# Designing a minibinder for Pisolithus glutathione peroxidase

The target is glutathione peroxidase from Pisolithus: MSSAKDIVENAIANRRVVIFAKSYCPYCRASKQLLKELFPPDDVLIFDLDLMEGGQAIQDYIAVKTGKKTVPQTFINGHHIGGNDDLQEAYKNGTLQRVIEGLPA

The starting binder: SLKRFLDDVAEMARSDDDIIEMFAGYFKKYGKELTKEDWERMRKFLREKFGFSDKEIEFILVEAVLRSLQ

Computed backbone of the complex, before any changes:
């Protein structure tokens, strides 16, 4: 019934912030920390792919969707922000705040 | 290699900040190639060589990640 594609697309469509991560990865932890500073906890959906069945299939689908094979991968308001370095850079340069406010990047 | 890097940290670091800075340099160069096993080896090293708690280890590794982006 639920494919990796359905899981990912439903999450991105229905939650303001979605991060696909692995629980042991400090890059993922850095991204989670920043997102928790910027968004209420109810807005942030976290998938720790190493802790769930089908996690590899989800990561494979994200690679097809985005071209990125690594974790973390963050989506905000349906837009693919990228990995930790992309998220930190978007925060530093003001782009992330524009995405949060609905303004053009 | 990771083993050689960890030996260098054990020999040369004089403070927590030295440890973070050395890890940040390593992450800047190799960070996207690190595996789950590599992270576990780093955590074990920090615990056994320096006596850090799990919370201190998490802080060190995340801070090193953040500094590696500067």

Every structure here is computed rather than measured, and every verdict on binding is a prediction drawn from those models.

Trial 1. Would you expect A10G + M12F + W39F to loosen the binder's hold on the target? Result: Yes, the predicted hold is far looser. Binder W39 originally rests against target Y24, P26 and Y27, while binder A10 and M12 make no lasting contact. A smaller ring may cover that patch less well, but the variant cannot be placed reliably, and the other substitutions could disturb helix 1.

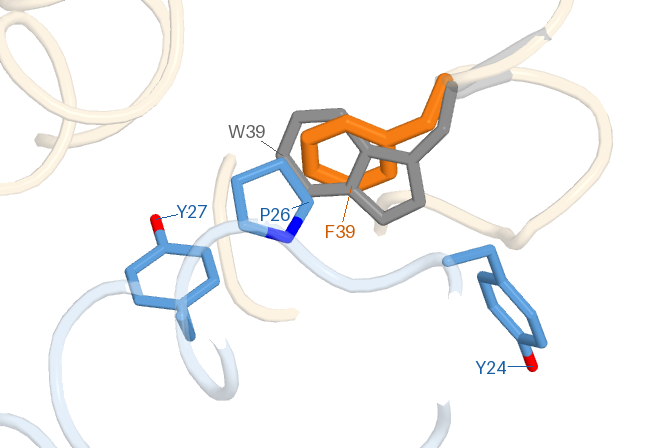
W39F overlaid on the earlier pose, with the old side chain gray, the new one orange, and target Y24, P26 and Y27 blue. Here and below, any dashes link polar atoms that lie close in one sampled model; only those that persist from model to model count as bonds in the text.

Trial 2. Is the interaction likely to be reinforced by K32E + K36E + W39F? Result: No, it is predicted to be badly undermined. Binder K32 starts out in a salt bridge with target D85, which glutamate could repel. Binder K36 and W39 both lean on target Y24, so several contacts may suffer together.

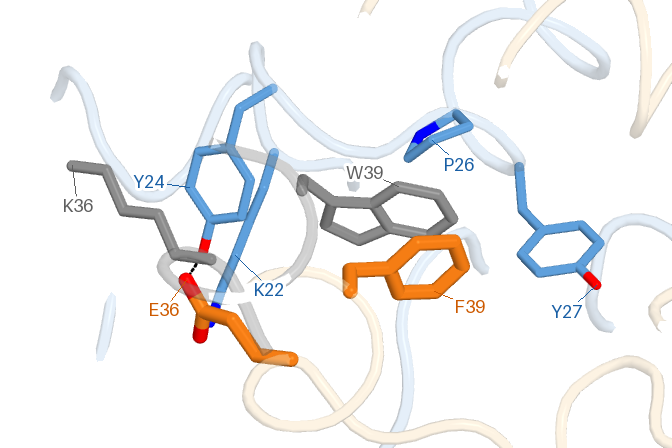
W39F and K36E beside target K22, Y24, P26 and Y27.

Trial 3. Does G31S + E58Q + L61I weaken or strengthen the association? Result: It greatly weakens the modelled association. Glutamine removes the charge that pairs binder E58 with target R29, and isoleucine reshapes the side chain meeting target P26. Binder G31 only grazes target Y27. With no dependable pose, the cause stays uncertain.

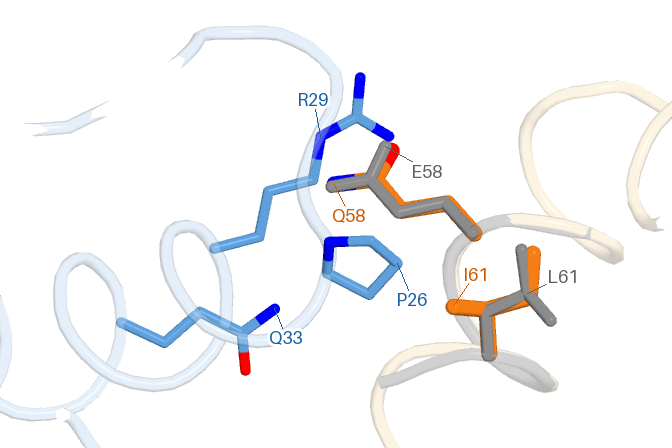
E58Q and L61I overlaid on the earlier pose, near target P26, R29 and Q33.

Trial 4. Would K36N + R43H + L69P compromise the binder's hold? Result: Yes, severely, according to the prediction. Binder K36 lies against target Y24, and binder R43 hydrogen-bonds to that tyrosine's backbone; shorter replacements may not reach. Proline could also distort the end of helix 4, where binder L69 meets target D85 and Q88.

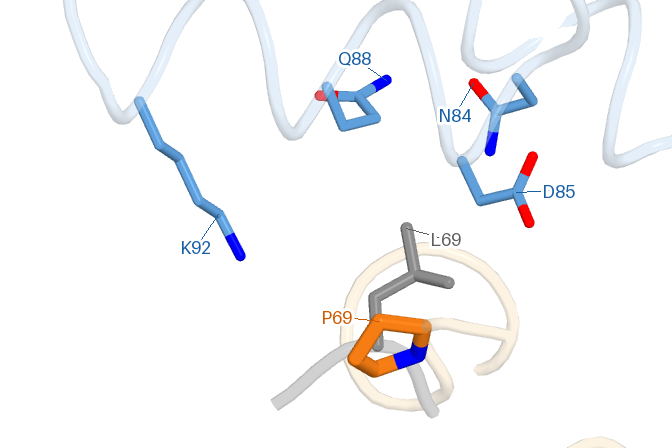
L69P overlaid on the earlier pose, near target N84, D85 and Q88.

Trial 5. E33V + T35S: keep or toss? Result: Toss; predicted binding is much worse. Neither of these binder loop residues touches the target consistently beforehand, and the variant finds no convincing placement. The contacts do not explain this loss.

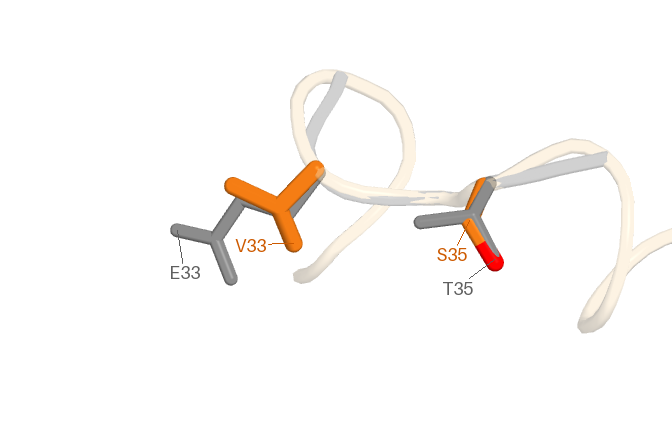
E33V and T35S overlaid on the earlier pose, with no target residue close enough to draw.

Trial 6. Could L61F + V62S give the binder a tighter hold? Result: No, the computed hold is far looser. In helix 4, binder L61 and V62 cover target P26 and A30, respectively. Phenylalanine may crowd the proline, while small, polar serine offers the alanine little hydrophobic surface.

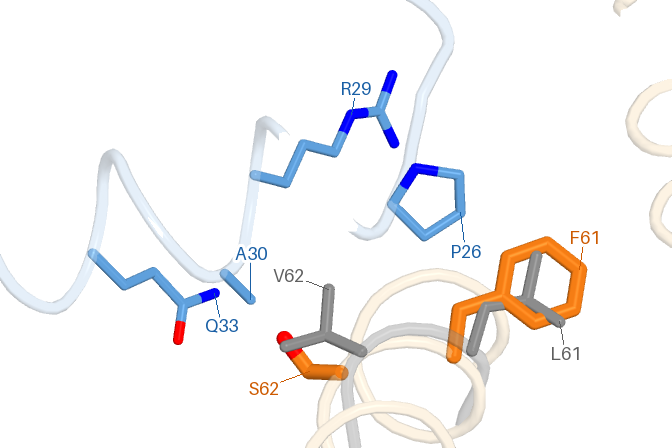
L61F and V62S overlaid on the earlier pose, near target P26, R29 and A30.

Trial 7. Would you expect E58Y + L61F to loosen the hold? Result: Yes, it loosens sharply in the model. Tyrosine cannot reproduce the salt bridge from binder E58 to target R29. Phenylalanine again adds bulk beside target P26, making it a suspect, though neither trial isolates it.

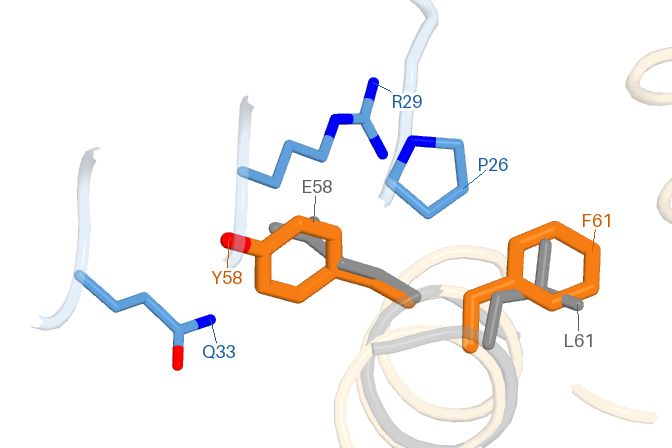
E58Y and L61F overlaid on the earlier pose, near target P26, R29 and Q33.

Trial 8. Is K36E + F45L + V62G likely to reinforce the interaction? Result: No, the predicted interaction is much weaker. Glycine removes the side chain covering target A30 and may destabilize helix 4. K36E reverses a charge beside target Y24, while binder F45 has no regular contact to lose.

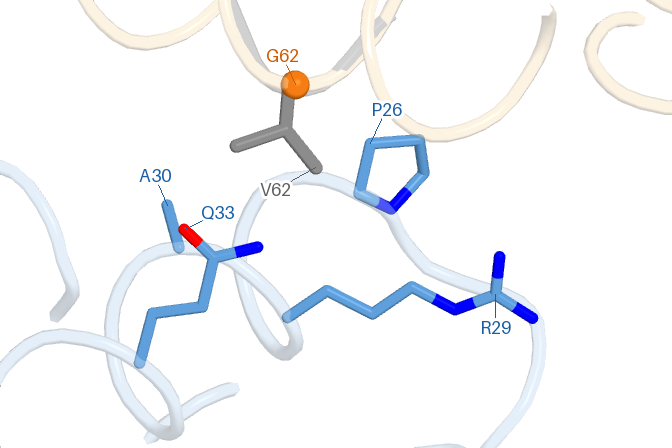
V62G overlaid on the earlier pose, near target P26, R29 and A30.

Trial 9. Does R43E + E58D + L66Y weaken or strengthen the association? Result: It weakens the predicted association. Binder E43 and D58 both form salt bridges with target R29. Binder Y66 nestles against target A30 and Q33, hydrogen-bonding to both, where leucine made only glancing contact. However, the bond from binder R43 to the target Y24 backbone disappears, which may outweigh these additions.

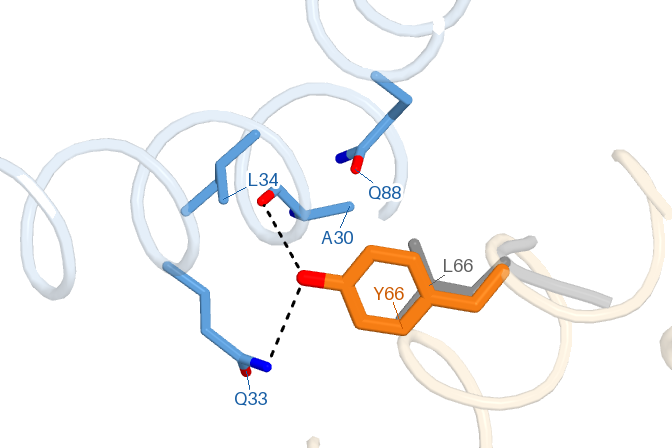
L66Y beside target A30, Q33, L34 and Q88.

Trial 10. Would W39A + E58D + L69F compromise the hold? Result: Yes, a far weaker hold is expected. Alanine strips away the ring spanning target Y24, P26 and Y27, plausibly a major cost. The variant also shortens the acid facing target R29 and adds bulk near target D85 and Q88, so blame cannot be assigned.

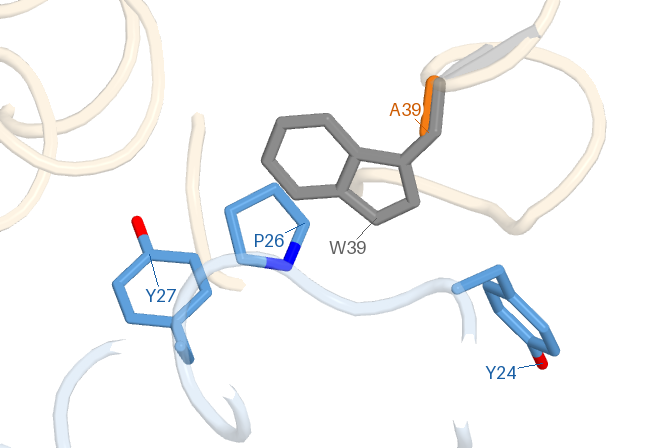
W39A overlaid on the earlier pose, near target Y24, P26 and Y27.

Trial 11. G31W + V62Y + L69Q: keep or toss? Result: Toss; modelled binding falls steeply. Large rings replace small binder residues next to target Y27 and A30, where they may not fit. Glutamine also makes the contact with target D85 and Q88 more polar. No trustworthy pose is available to check either effect.

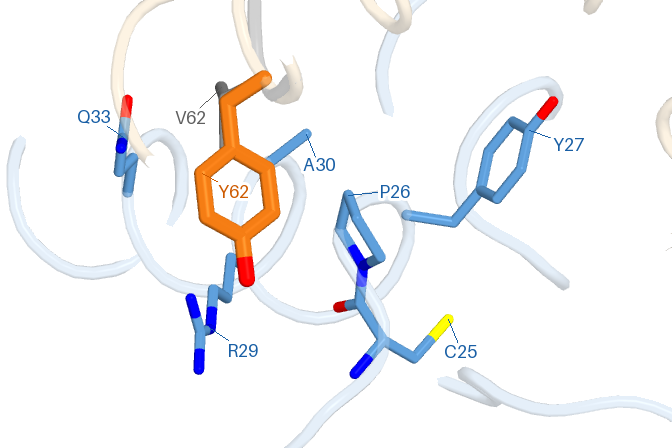
V62Y overlaid on the earlier pose, near target P26, Y27, R29 and A30.

Trial 12. Could R43T + L66E tighten the hold? Result: No, the predicted hold is much looser, and the starting binder remains the best design so far. Threonine is probably too short to reach the target Y24 backbone as binder R43 does. Glutamate puts a charge where binder L66 brushes target A30 and Q88.

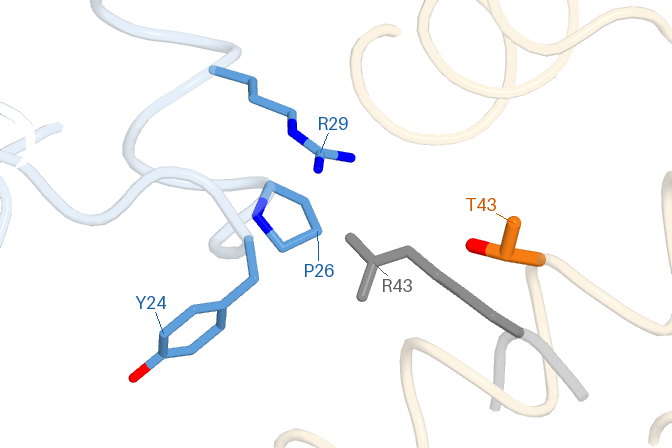
R43T beside target Y24, P26 and R29.

Trial 13. Would you expect L34G + K55E to loosen the hold? Result: No, the modelled hold tightens, making this the best design so far. Neither binder position, in the loop or helix 4, contacts the target steadily before or after. Binder W39 gains a contact with target C25, so the benefit may be indirect, perhaps through a more flexible loop.

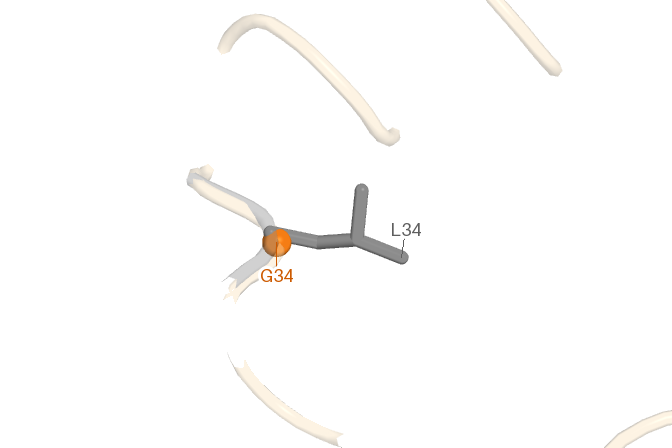
L34G, with no target residue close enough to draw.

Trial 14. Is the interaction likely to be reinforced by K32Y + E33V + F59E? Result: Yes, reinforcement is predicted, and all three carry forward. Binder position 32 trades its salt bridge with target D85 for packing against target Y27 and T70, plus a hydrogen bond to the target V71 backbone. Tyrosine's ring and hydroxyl seem suited to that double job. The backbone of binder V33 also bonds to target Y27. Binder position 59 stays out of contact, and binder W39 lets go of target C25.

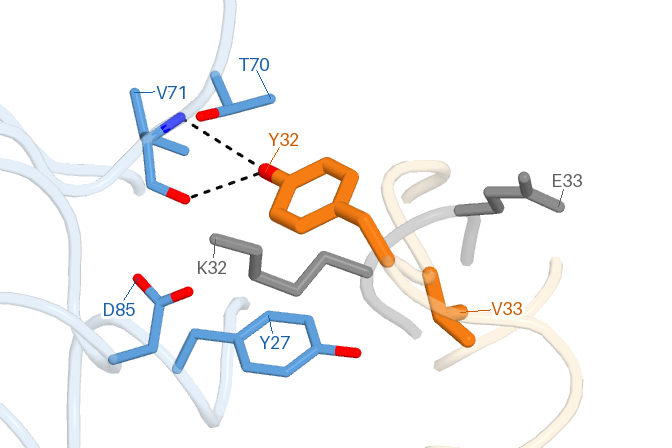
K32Y and E33V beside target Y27, T70, V71 and D85.

Trial 15. Does D16E + T35S + F45L weaken or strengthen the association? Result: It strengthens the computed association and becomes the best design so far. Binder T35 only skims target Y24, and none of the replacements, in helix 2, the loop and helix 3, makes a stable target contact. The contacts leave this gain unexplained.

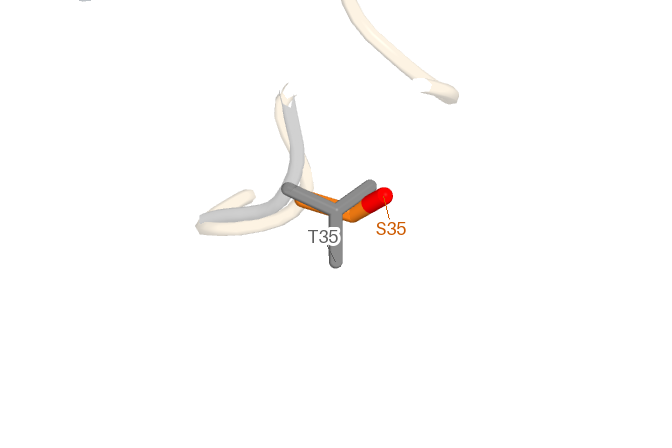
T35S, with no target residue close enough to draw.

Trial 16. Would Y32K + V33E compromise the hold? Result: Yes, the predicted hold weakens. Binder K32 regains target D85 and still touches target Y27, to which binder G31 now hydrogen-bonds. But the contacts with target T70 and V71 vanish, as does the backbone bond from binder position 33. This reversal supports the binder's Y32 and V33 as a pair, without separating them.

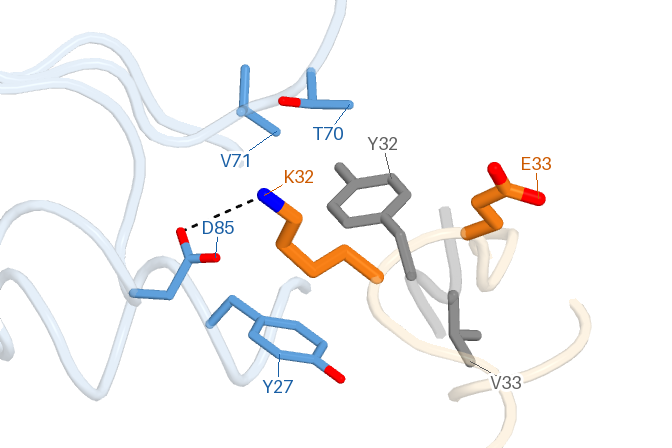
Y32K and V33E beside target Y27, T70, V71 and D85.

Trial 17. E16D + Y32K + V33E: keep or toss? Result: Toss; binding is expected to worsen. The loop makes the same exchange of contacts as in trial 16, and binder L66 also slips off target A30. Restoring binder D16, which makes no steady contact, does not make up the loss.

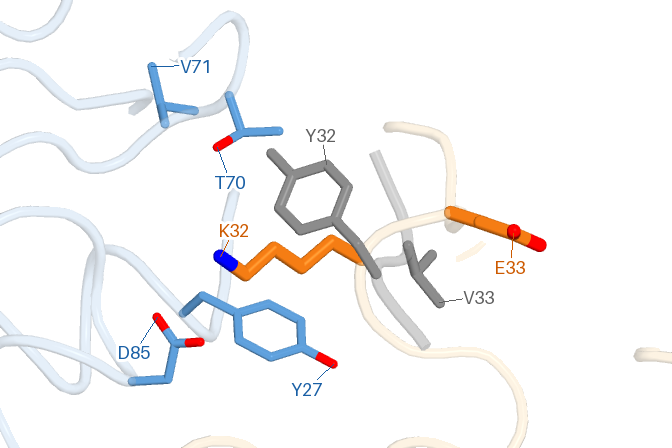
Y32K and V33E near target Y27, T70, V71 and D85.

Trial 18. Could V33E + K36E + L46F give a tighter hold? Result: No, the modelled hold is far looser. Binder position 33 loses its bond to target Y27, and the unchanged binder Y32 loses its bond to target V71, suggesting a shifted loop. Binder E36 still meets target Y24, while binder position 46 stays off the interface. Any of the three could contribute.

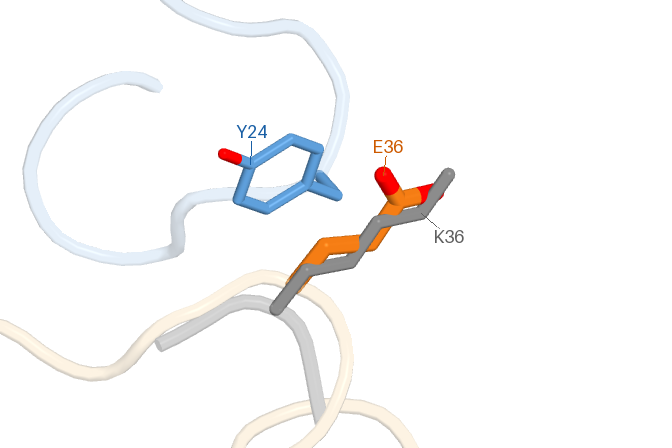
K36E beside target Y24.

The best design overall comes from trial 15 and carries D16E + K32Y + E33V + L34G + T35S + F45L + K55E + F59E. Its interface is confidently modelled, and its predicted binding is far better than the starting binder's.

Its sequence: SLKRFLDDVAEMARSEDDIIEMFAGYFKKYGYVGSKEDWERMRKLLREKFGFSDEEIEEILVEAVLRSLQ

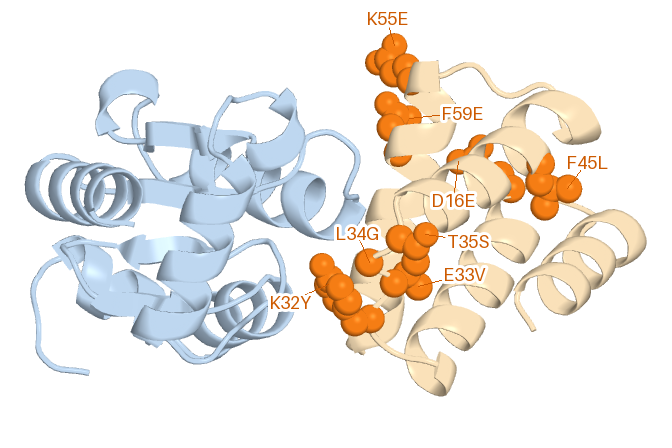
The final complex, with the target pale blue, the binder pale orange, and side chains that differ from the start as orange spheres.

For this target, the predictions favor aromatic side chains around target Y24, P26 and Y27. Binder W39 spans that patch, while binder Y32, paired with V33, extends the interface from target Y27 to T70 and V71. They also favor keeping the binder's long K36 and R43 beside target Y24, and its E58 beside target R29. Along helix 4, the aliphatic binder residues L61, V62, V65, L66 and L69 cover target P26, Y27, A30, D85 and Q88.

The predictions discourage shrinking binder W39, replacing R43, making position 36 acidic, or swapping helix 4's contact residues for rings, polar groups or helix breakers. These warnings all come from combined substitutions, and context matters: E33V and T35S fare badly together in the starting binder, yet both belong to the best design.